# Substitutions in a minibinder against a Kribbella recombinase

A phenylalanine lay at the heart of the binding site, forming a hydrophobic patch with a second phenylalanine and nearby valines, bordered by polar and charged side chains. This largely helical surface belonged to the target, a resolvase/invertase-type recombinase catalytic domain-containing protein from Kribbella.

Target sequence: MTDYTRPLLLGYARRDLYLSDQHVARLKAELTKFAAVEGFAMGSTYVEHRESAPAAFNAMVDSIHRYELTAVVIPDWRHLALIGDPERIKQEFERVTGARFMLYDPGP

Starting minibinder, 77 residues: PEEAVREIVEFIKKDPVYTLEYLKEKLKDYSDEEKVRIVKEVIERYADRFPYSAVFQLLLFLAENGAGEFRYKMRRR

Predicted starting complex, target first:
């Protein structure tokens, strides 16, 4: 069966939680595999380089709203801990955008 | 209250990532009702001009102060 319209999945990750650009590239490859397993087409992965000016977070939210996307994958909750408590950020993000965060590595 | 709103807006324009920390300190001596009223006004009048990171921090502040049910409606930018 050919699916001409898979929903688009975005990614979000903090650069500073990885040792190198190579580790981030490996993450992006893993997120692409994750998207395929979960039934998505993988879109852009927004990588945050400056927590004091989180341009990637802002661009990710803008894309979700502008294109009415339904989900964003993050590696784990540490990646949301830049502007407040991750649980609260998750709750407000889902309320405001209608989209949800998915975890690549849900942890323990 | 109008002066507080103006000062908060000016701060967010300069240092949006620190919005939540700023609000906690600036409004620490206000009652919960006053905190909620001031921040709701900031959101209602100015939120569409702020980066989303600041908007979410305003919403987080409301939730911490008993107003988590407040509904922000995103608008086109």
């Amino acid at each position: 069966m050919t699916d001409y319209t898979r929903p688009l999945l975005l990614g979000y990750a903090r650069r500073d939680l990885y040792l190198s650009d190579q580790h981030v590239a490996r993450l992006k490859a893993e997120l692409t595999k994750f998207a395929a397993v979960e039934g998505f087409a993988m879109g852009s992965t927004y990588v945050e380089h400056r927590e004091s000016a989180p341009a990637a977070f802002n661009a990710m939210v803008d894309s979700i709203h502008r294109y009415e996307l339904t989900a964003v994958v993050i590696p784990d909750w540490r990646h949301l801990a830049l502007i407040g408590d991750p649980e609260r950020i998750k709750q407000e993000f889902e309320r405001v955008t209608g989209a949800r965060f998915m975890l690549y590595d849900p942890g323990p | 209250p109008e002066e507080a709103v103006r000062e908060i807006v000016e701060f967010i324009k300069k240092d949006p990532v620190y919005t939540l920390e700023y609000l906690k300190e600036k409004l620490k001596d206000y009652s919960d009702e006053e905190k909620v009223r001031i921040v709701k006004e900031v959101i209602e009048r100015y939120a569409d001009r702020f980066p989303y990171s600041a908007v979410f921090q305003l919403l987080l502040f409301l939730a911490e102060n008993g107003a988590g049910e407040f509904r922000y409606k995103m608008r086109r930018r």

All structures and outcomes were computed predictions, and none was tested experimentally.

In the starting design, binder helix 4 lay across the patch. Its Phe56 met target Phe57, Val61, Glu92, Phe93 and Val96, while the backbone of binder Tyr52 and Ser53 hydrogen-bonded to target Asn58. Farther along the chain, the backbone of binder Phe70 hydrogen-bonded to target Arg95. Each variant carried one binder substitution and was compared with its parent, the best design at that point.

## 1. L60K

L60K gave a large predicted loss. Binder Leu60, on helix 4, had rested against target Arg88, Ile89 and Glu92, whereas the lysine variant could not be placed reliably. A positive charge was probably unwelcome beside Arg88 and the nonpolar Ile89, despite the nearby glutamate.

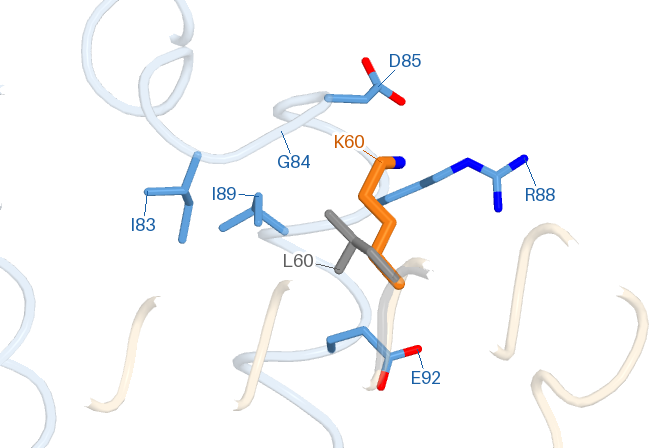
L60K laid onto the parent's pose near target Arg88, Ile89 and Glu92, with the old side chain gray, the new one orange and target residues blue. The close-ups each come from a single predicted structure, whose polar contacts are dashed; the text follows the consensus of the predictions, so the two can differ.

## 2. Y18F

Y18F left predicted affinity about the same. Neither tyrosine nor phenylalanine at this binder loop position made a persistent target contact, so the hydroxyl appeared to contribute little in this pose. Tyrosine was retained.

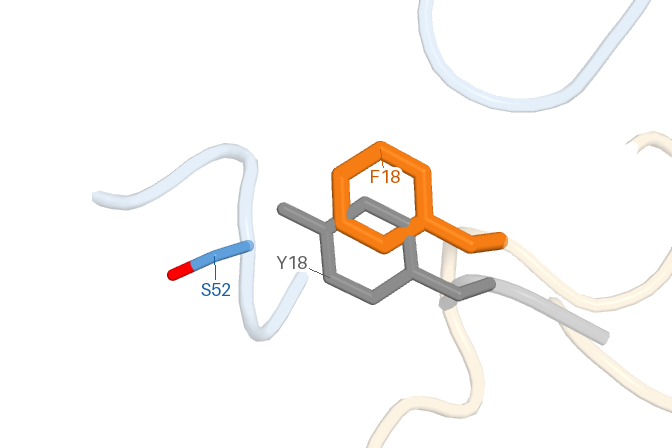
Y18F near target Ser52.

## 3. R76F

With R76F, predicted binding was essentially unchanged. Both side chains, near the binder's C terminus, only grazed target His65, but the pose shifted. Binder Val17 exchanged target Ser52 for Ala55, and binder Tyr18 and Leu20 reached target Ala53 and Ile83, respectively. Meanwhile, binder Tyr52 lost its backbone hydrogen bond to target Asn58 and its packing against Asp62. These changes may have offset one another, and the substitution was not kept.

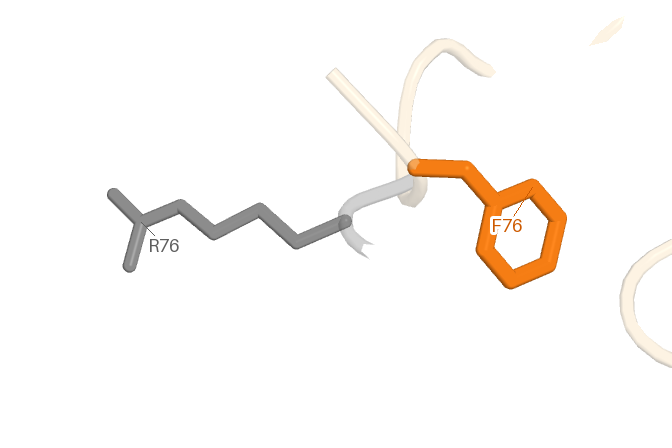
R76F with the parent laid onto the new pose and no target residue close enough to be drawn.

## 4. V17A

V17A had no appreciable effect on predicted affinity. Binder Val17, in a loop, had touched target Ser52 and Pro54, and the smaller alanine reached only Ser52. The proline contact therefore seemed dispensable in this pose. The parent stayed as it was.

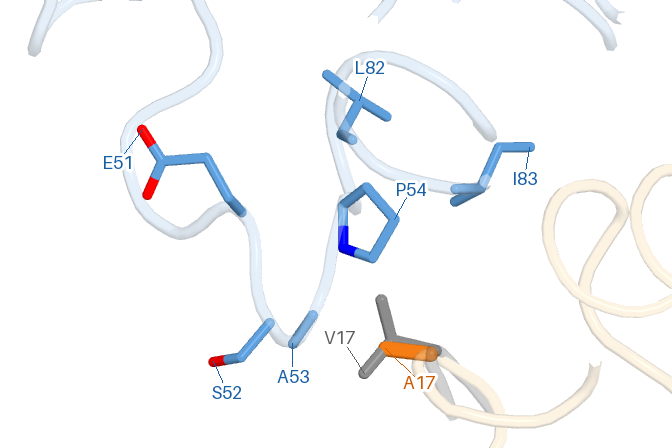
V17A beside target Ser52, Ala53 and Pro54.

## 5. E64R

Predicted affinity decreased with E64R. Binder Glu64, on helix 4, had lightly touched target Arg88, and the variant had no dependable pose. Reversing the charge plausibly turned a weak attraction into repulsion between two arginines.

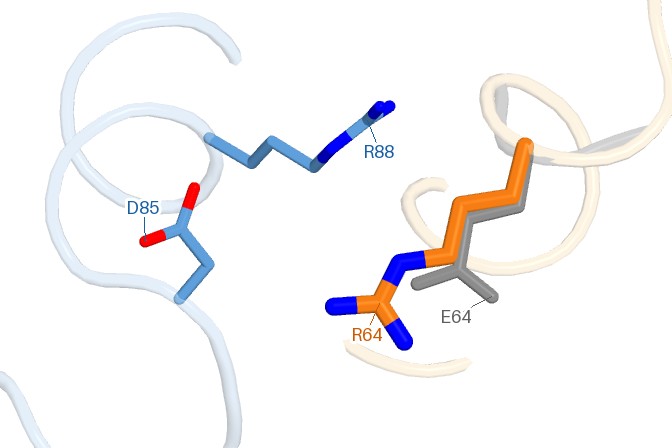
E64R laid onto the parent's pose, with target Asp85 and Arg88.

## 6. P51L

P51L was predicted to diminish binding. Binder Pro51, in the loop just before helix 4, had made only marginal contact with target Asn58. With leucine there, the binder's placement became uncertain. So small an original contact did not explain the loss.

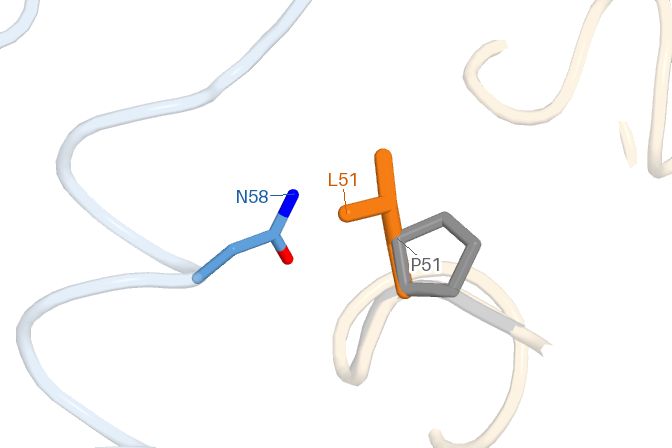
P51L laid onto the parent's pose beside target Asn58.

## 7. A63L

A63L produced a predicted loss. Binder Ala63, on helix 4, had just reached target Arg88, and no reliable arrangement emerged for the variant. The space between the helices may have been too narrow for the bulkier leucine.

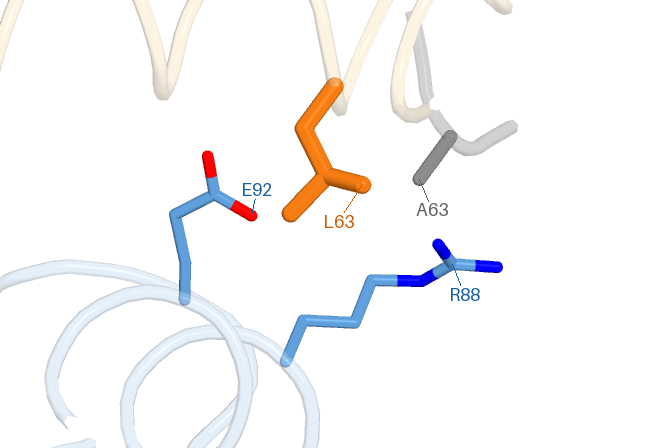
A63L with target Arg88 and Glu92.

## 8. E69Y

The E69Y substitution decreased predicted affinity. Binder Glu69, in the loop after helix 4, had brushed target Arg95, while the tyrosine variant lacked a well-defined pose. A large aromatic ring may have been hard to accommodate next to the hydrogen bond between the binder's Phe70 backbone and that arginine.

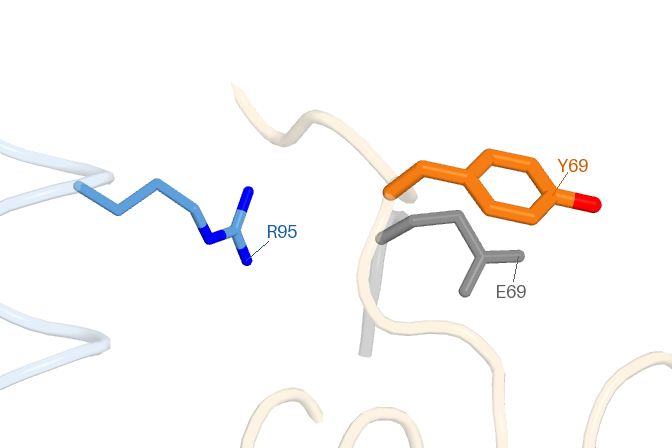
E69Y next to target Arg95.

## 9. L60M

L60M was roughly neutral for predicted binding. Methionine kept the leucine's contacts with target Arg88 and Ile89 and reached Ile83 in place of Glu92. Binder Phe56 also lost contact with Glu92. Together with L60K, this suggested that the position tolerated a change of shape if the side chain stayed nonpolar. The starting design remained the parent.

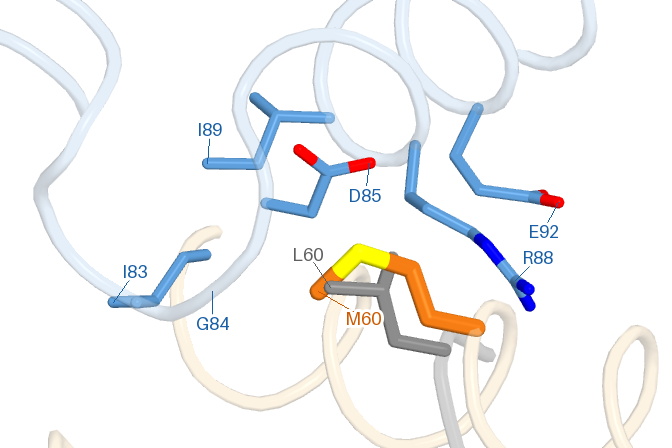
L60M among target Ile83, Arg88, Ile89 and Glu92.

## 10. P51I

P51I gave a large predicted gain. Where proline had grazed target Asn58, isoleucine grazed Asp62, and the pose shifted. Binder Val17 left target Ser52, packed against Ala55 and formed a backbone hydrogen bond to Asn58, while binder Tyr18 settled against target Pro54. Binder Tyr52 gave up its backbone hydrogen bond to Asn58 and its contact with Asp62.

The benefit probably came from reseating the binder, since the isoleucine itself touched so little. Leucine had caused a predicted loss here, so neither hydrophobicity nor removal of proline was sufficient. Isoleucine branches closer to the backbone and may have favored a different entry into helix 4. This variant became the parent.

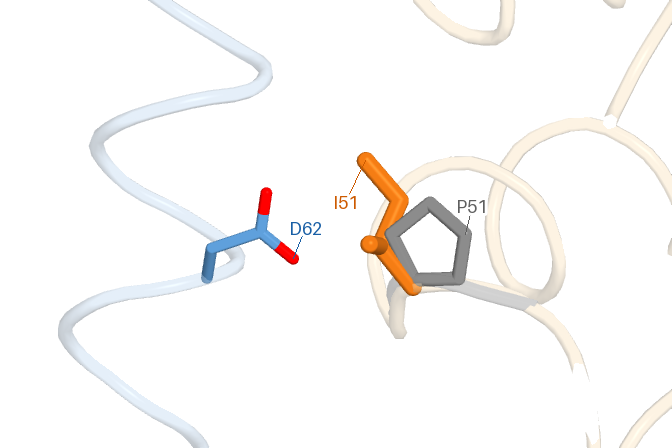
P51I near target Asp62, with the previous binder laid onto the new pose.

## 11. L59Y

Predicted affinity decreased sharply with L59Y. In the new parent, binder Leu59 on helix 4 lay against target Val96, and tyrosine did the same, so the contacts did not account for the result. The larger, more polar ring may have fitted this edge of the hydrophobic patch less well.

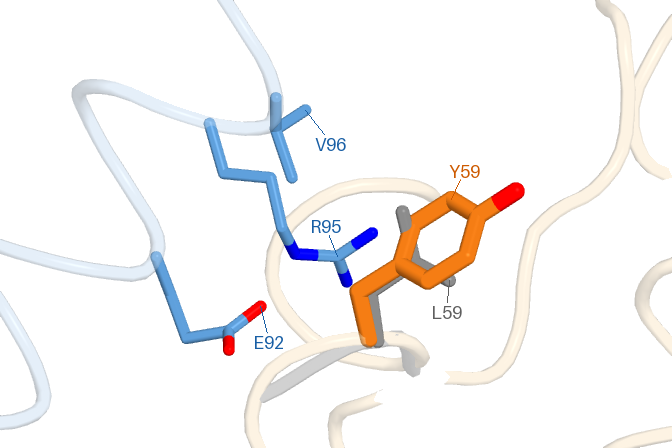
L59Y with target Glu92, Arg95 and Val96.

## 12. R71K

R71K was predicted to diminish binding greatly. Binder Arg71, in the C-terminal loop, had sat close to the like charge of target Arg95, whereas lysine made no lasting target contact. Separating two positive charges would ordinarily be expected to help, so the contacts left this loss unexplained.

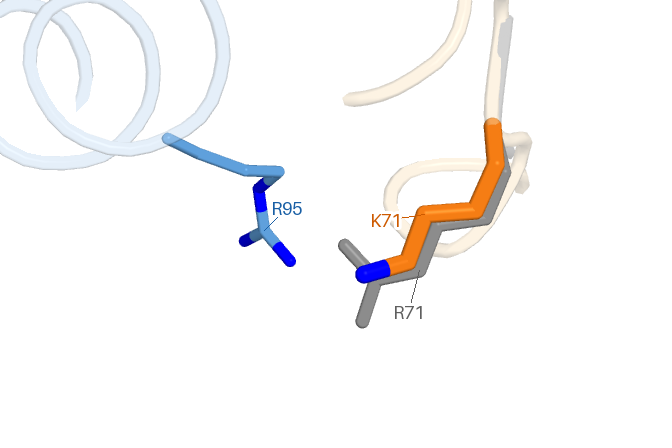
R71K near target Arg95.

## 13. F56P

F56P led to a large predicted loss. Binder Phe56 had spanned target Phe57, Val61, Glu92, Phe93 and Val96, and the proline variant could not be positioned with confidence. Proline removed the aromatic ring from the center of the patch and, lacking a backbone amide hydrogen, may also have distorted helix 4. This variant did not separate the two effects.

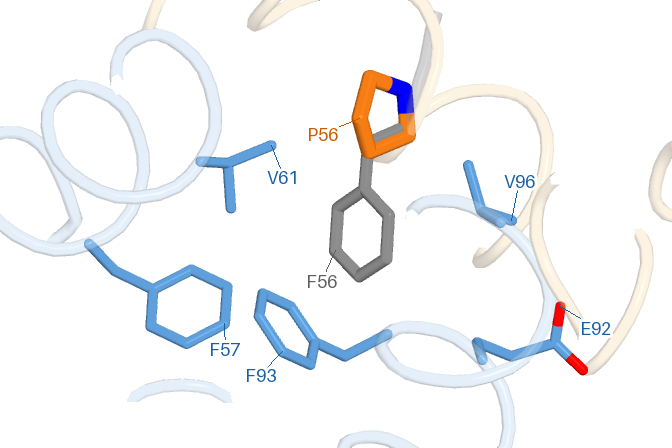
F56P laid onto the parent's pose among target Phe57, Val61, Glu92, Phe93 and Val96.

## 14. V17N

V17N was predicted to boost binding. Binder Val17 had touched target Pro54 and Ala55 and hydrogen-bonded to Asn58 through its backbone. Asparagine gave up Pro54, kept Ala55 and made a side-chain hydrogen bond to Asn58. An amide can both donate and accept hydrogen bonds, which probably suited this polar rim better than valine did. The substitution was carried forward, making P51I/V17N the parent.

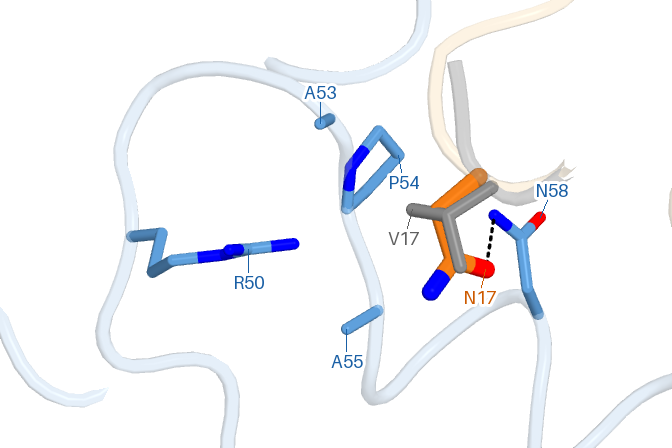
V17N beside target Pro54, Ala55 and Asn58.

## 15. S53K

With S53K, predicted affinity decreased steeply. In the parent, binder Ser53, near the start of helix 4, fitted against target Asn58 and Val61 and hydrogen-bonded to Asp62 through both backbone and side chain. The variant yielded no trustworthy pose. Although lysine can pair with aspartate, it was probably too long for this close approach and could not reproduce the hydroxyl's geometry.

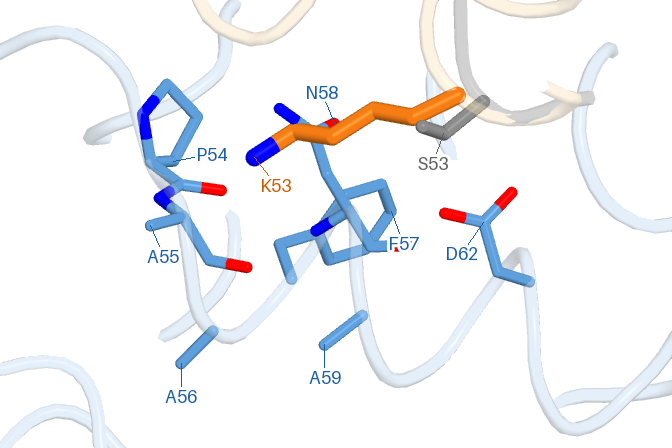
S53K laid onto the parent's pose, with target Phe57, Asn58 and Asp62.

## 16. M74P

M74P resulted in a predicted loss. Binder Met74, in the C-terminal loop, only skimmed target His65 in the parent, and proline had no consistent contact. Elsewhere, binder Tyr18 gained a hydrogen bond to target Arg50, binder Leu20 met target Ile83, and binder Lys24 hydrogen-bonded to the Ile83 backbone. These additions did not explain the loss, which may instead have reflected proline's restriction of the loop.

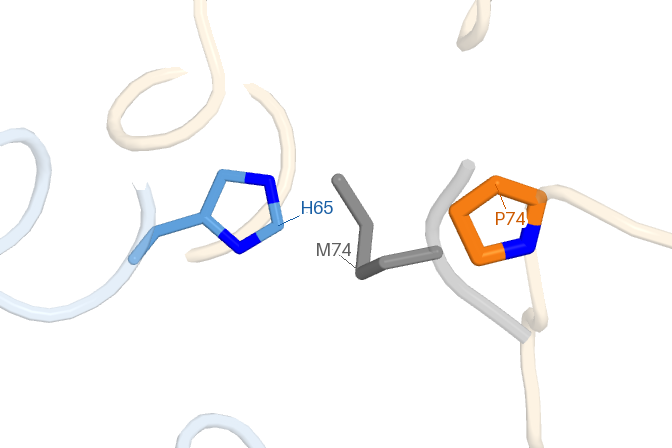
M74P near target His65.

## 17. E69G

Predicted affinity increased with E69G. Binder Glu69 had no stable target contact in the parent, whereas glycine lightly touched target Glu92 and Arg95. Removing the side chain may have let the loop approach more closely and eased repulsion from Glu92. Tyrosine had also removed the charge, in an earlier parent, but with a predicted loss, so small size or backbone flexibility seemed the likelier explanation. The substitution was kept.

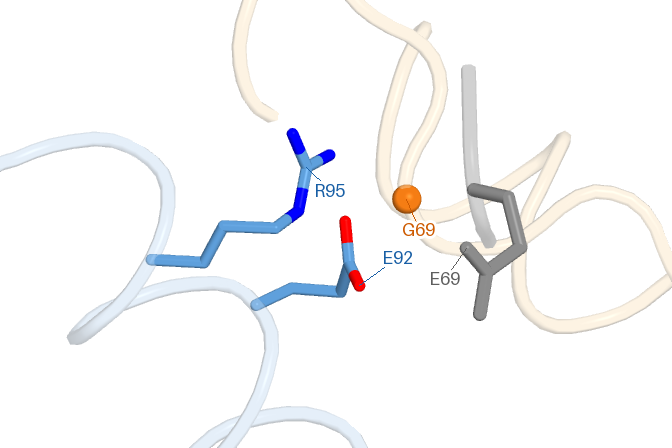
E69G with target Glu92 and Arg95.

## The resulting design

The best design was V17N/P51I/E69G, which showed a large predicted gain over the start and a confidently modelled interface.

Final sequence: PEEAVREIVEFIKKDPNYTLEYLKEKLKDYSDEEKVRIVKEVIERYADRFIYSAVFQLLLFLAENGAGGFRYKMRRR

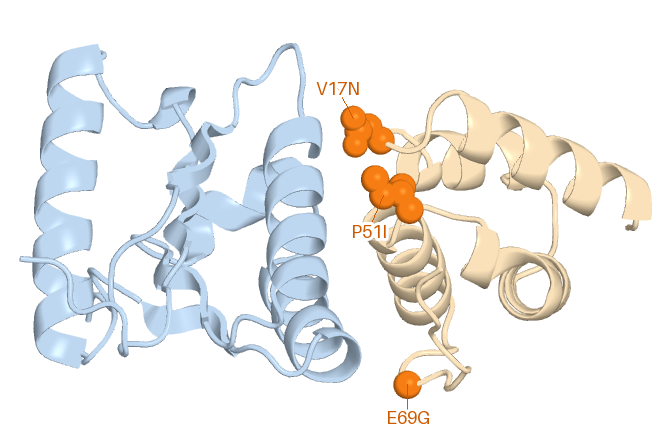
The whole final complex, with the target pale blue, the binder pale orange and the side chains changed by V17N/P51I/E69G as orange spheres.

## What the predictions favored

The predictions favored a nonpolar helical face over the target's hydrophobic patch. Binder Phe56 supplied the central ring against target Phe57, Phe93 and Val96. It was flanked by leucine at binder position 59, against target Val96, and by leucine or methionine at 60, against target Arg88 and Ile89. Beside Arg88, a small Ala63 and an acidic Glu64 in the binder were preferred to the replacements tried.

At the polar rim, short hydrogen-bonding side chains were favored: binder Ser53 for target Asp62, and binder Asn17 for target Asn58. Binder Tyr52 lay against target Val61, His65 and Thr97 and hydrogen-bonded to the Val96 backbone, while the binder's Phe70 backbone held target Arg95, although neither binder position was varied. In the loops on either side of helix 4, isoleucine at 51 and glycine at 69 improved predicted binding, probably by influencing how the binder sat.

The predictions disfavored positive charge at binder positions 53, 60 and 64, added bulk at 59, 63 and 69, and proline at 56 or 74. They also distinguished between similar side chains, preferring isoleucine to leucine at 51 and arginine to lysine at 71.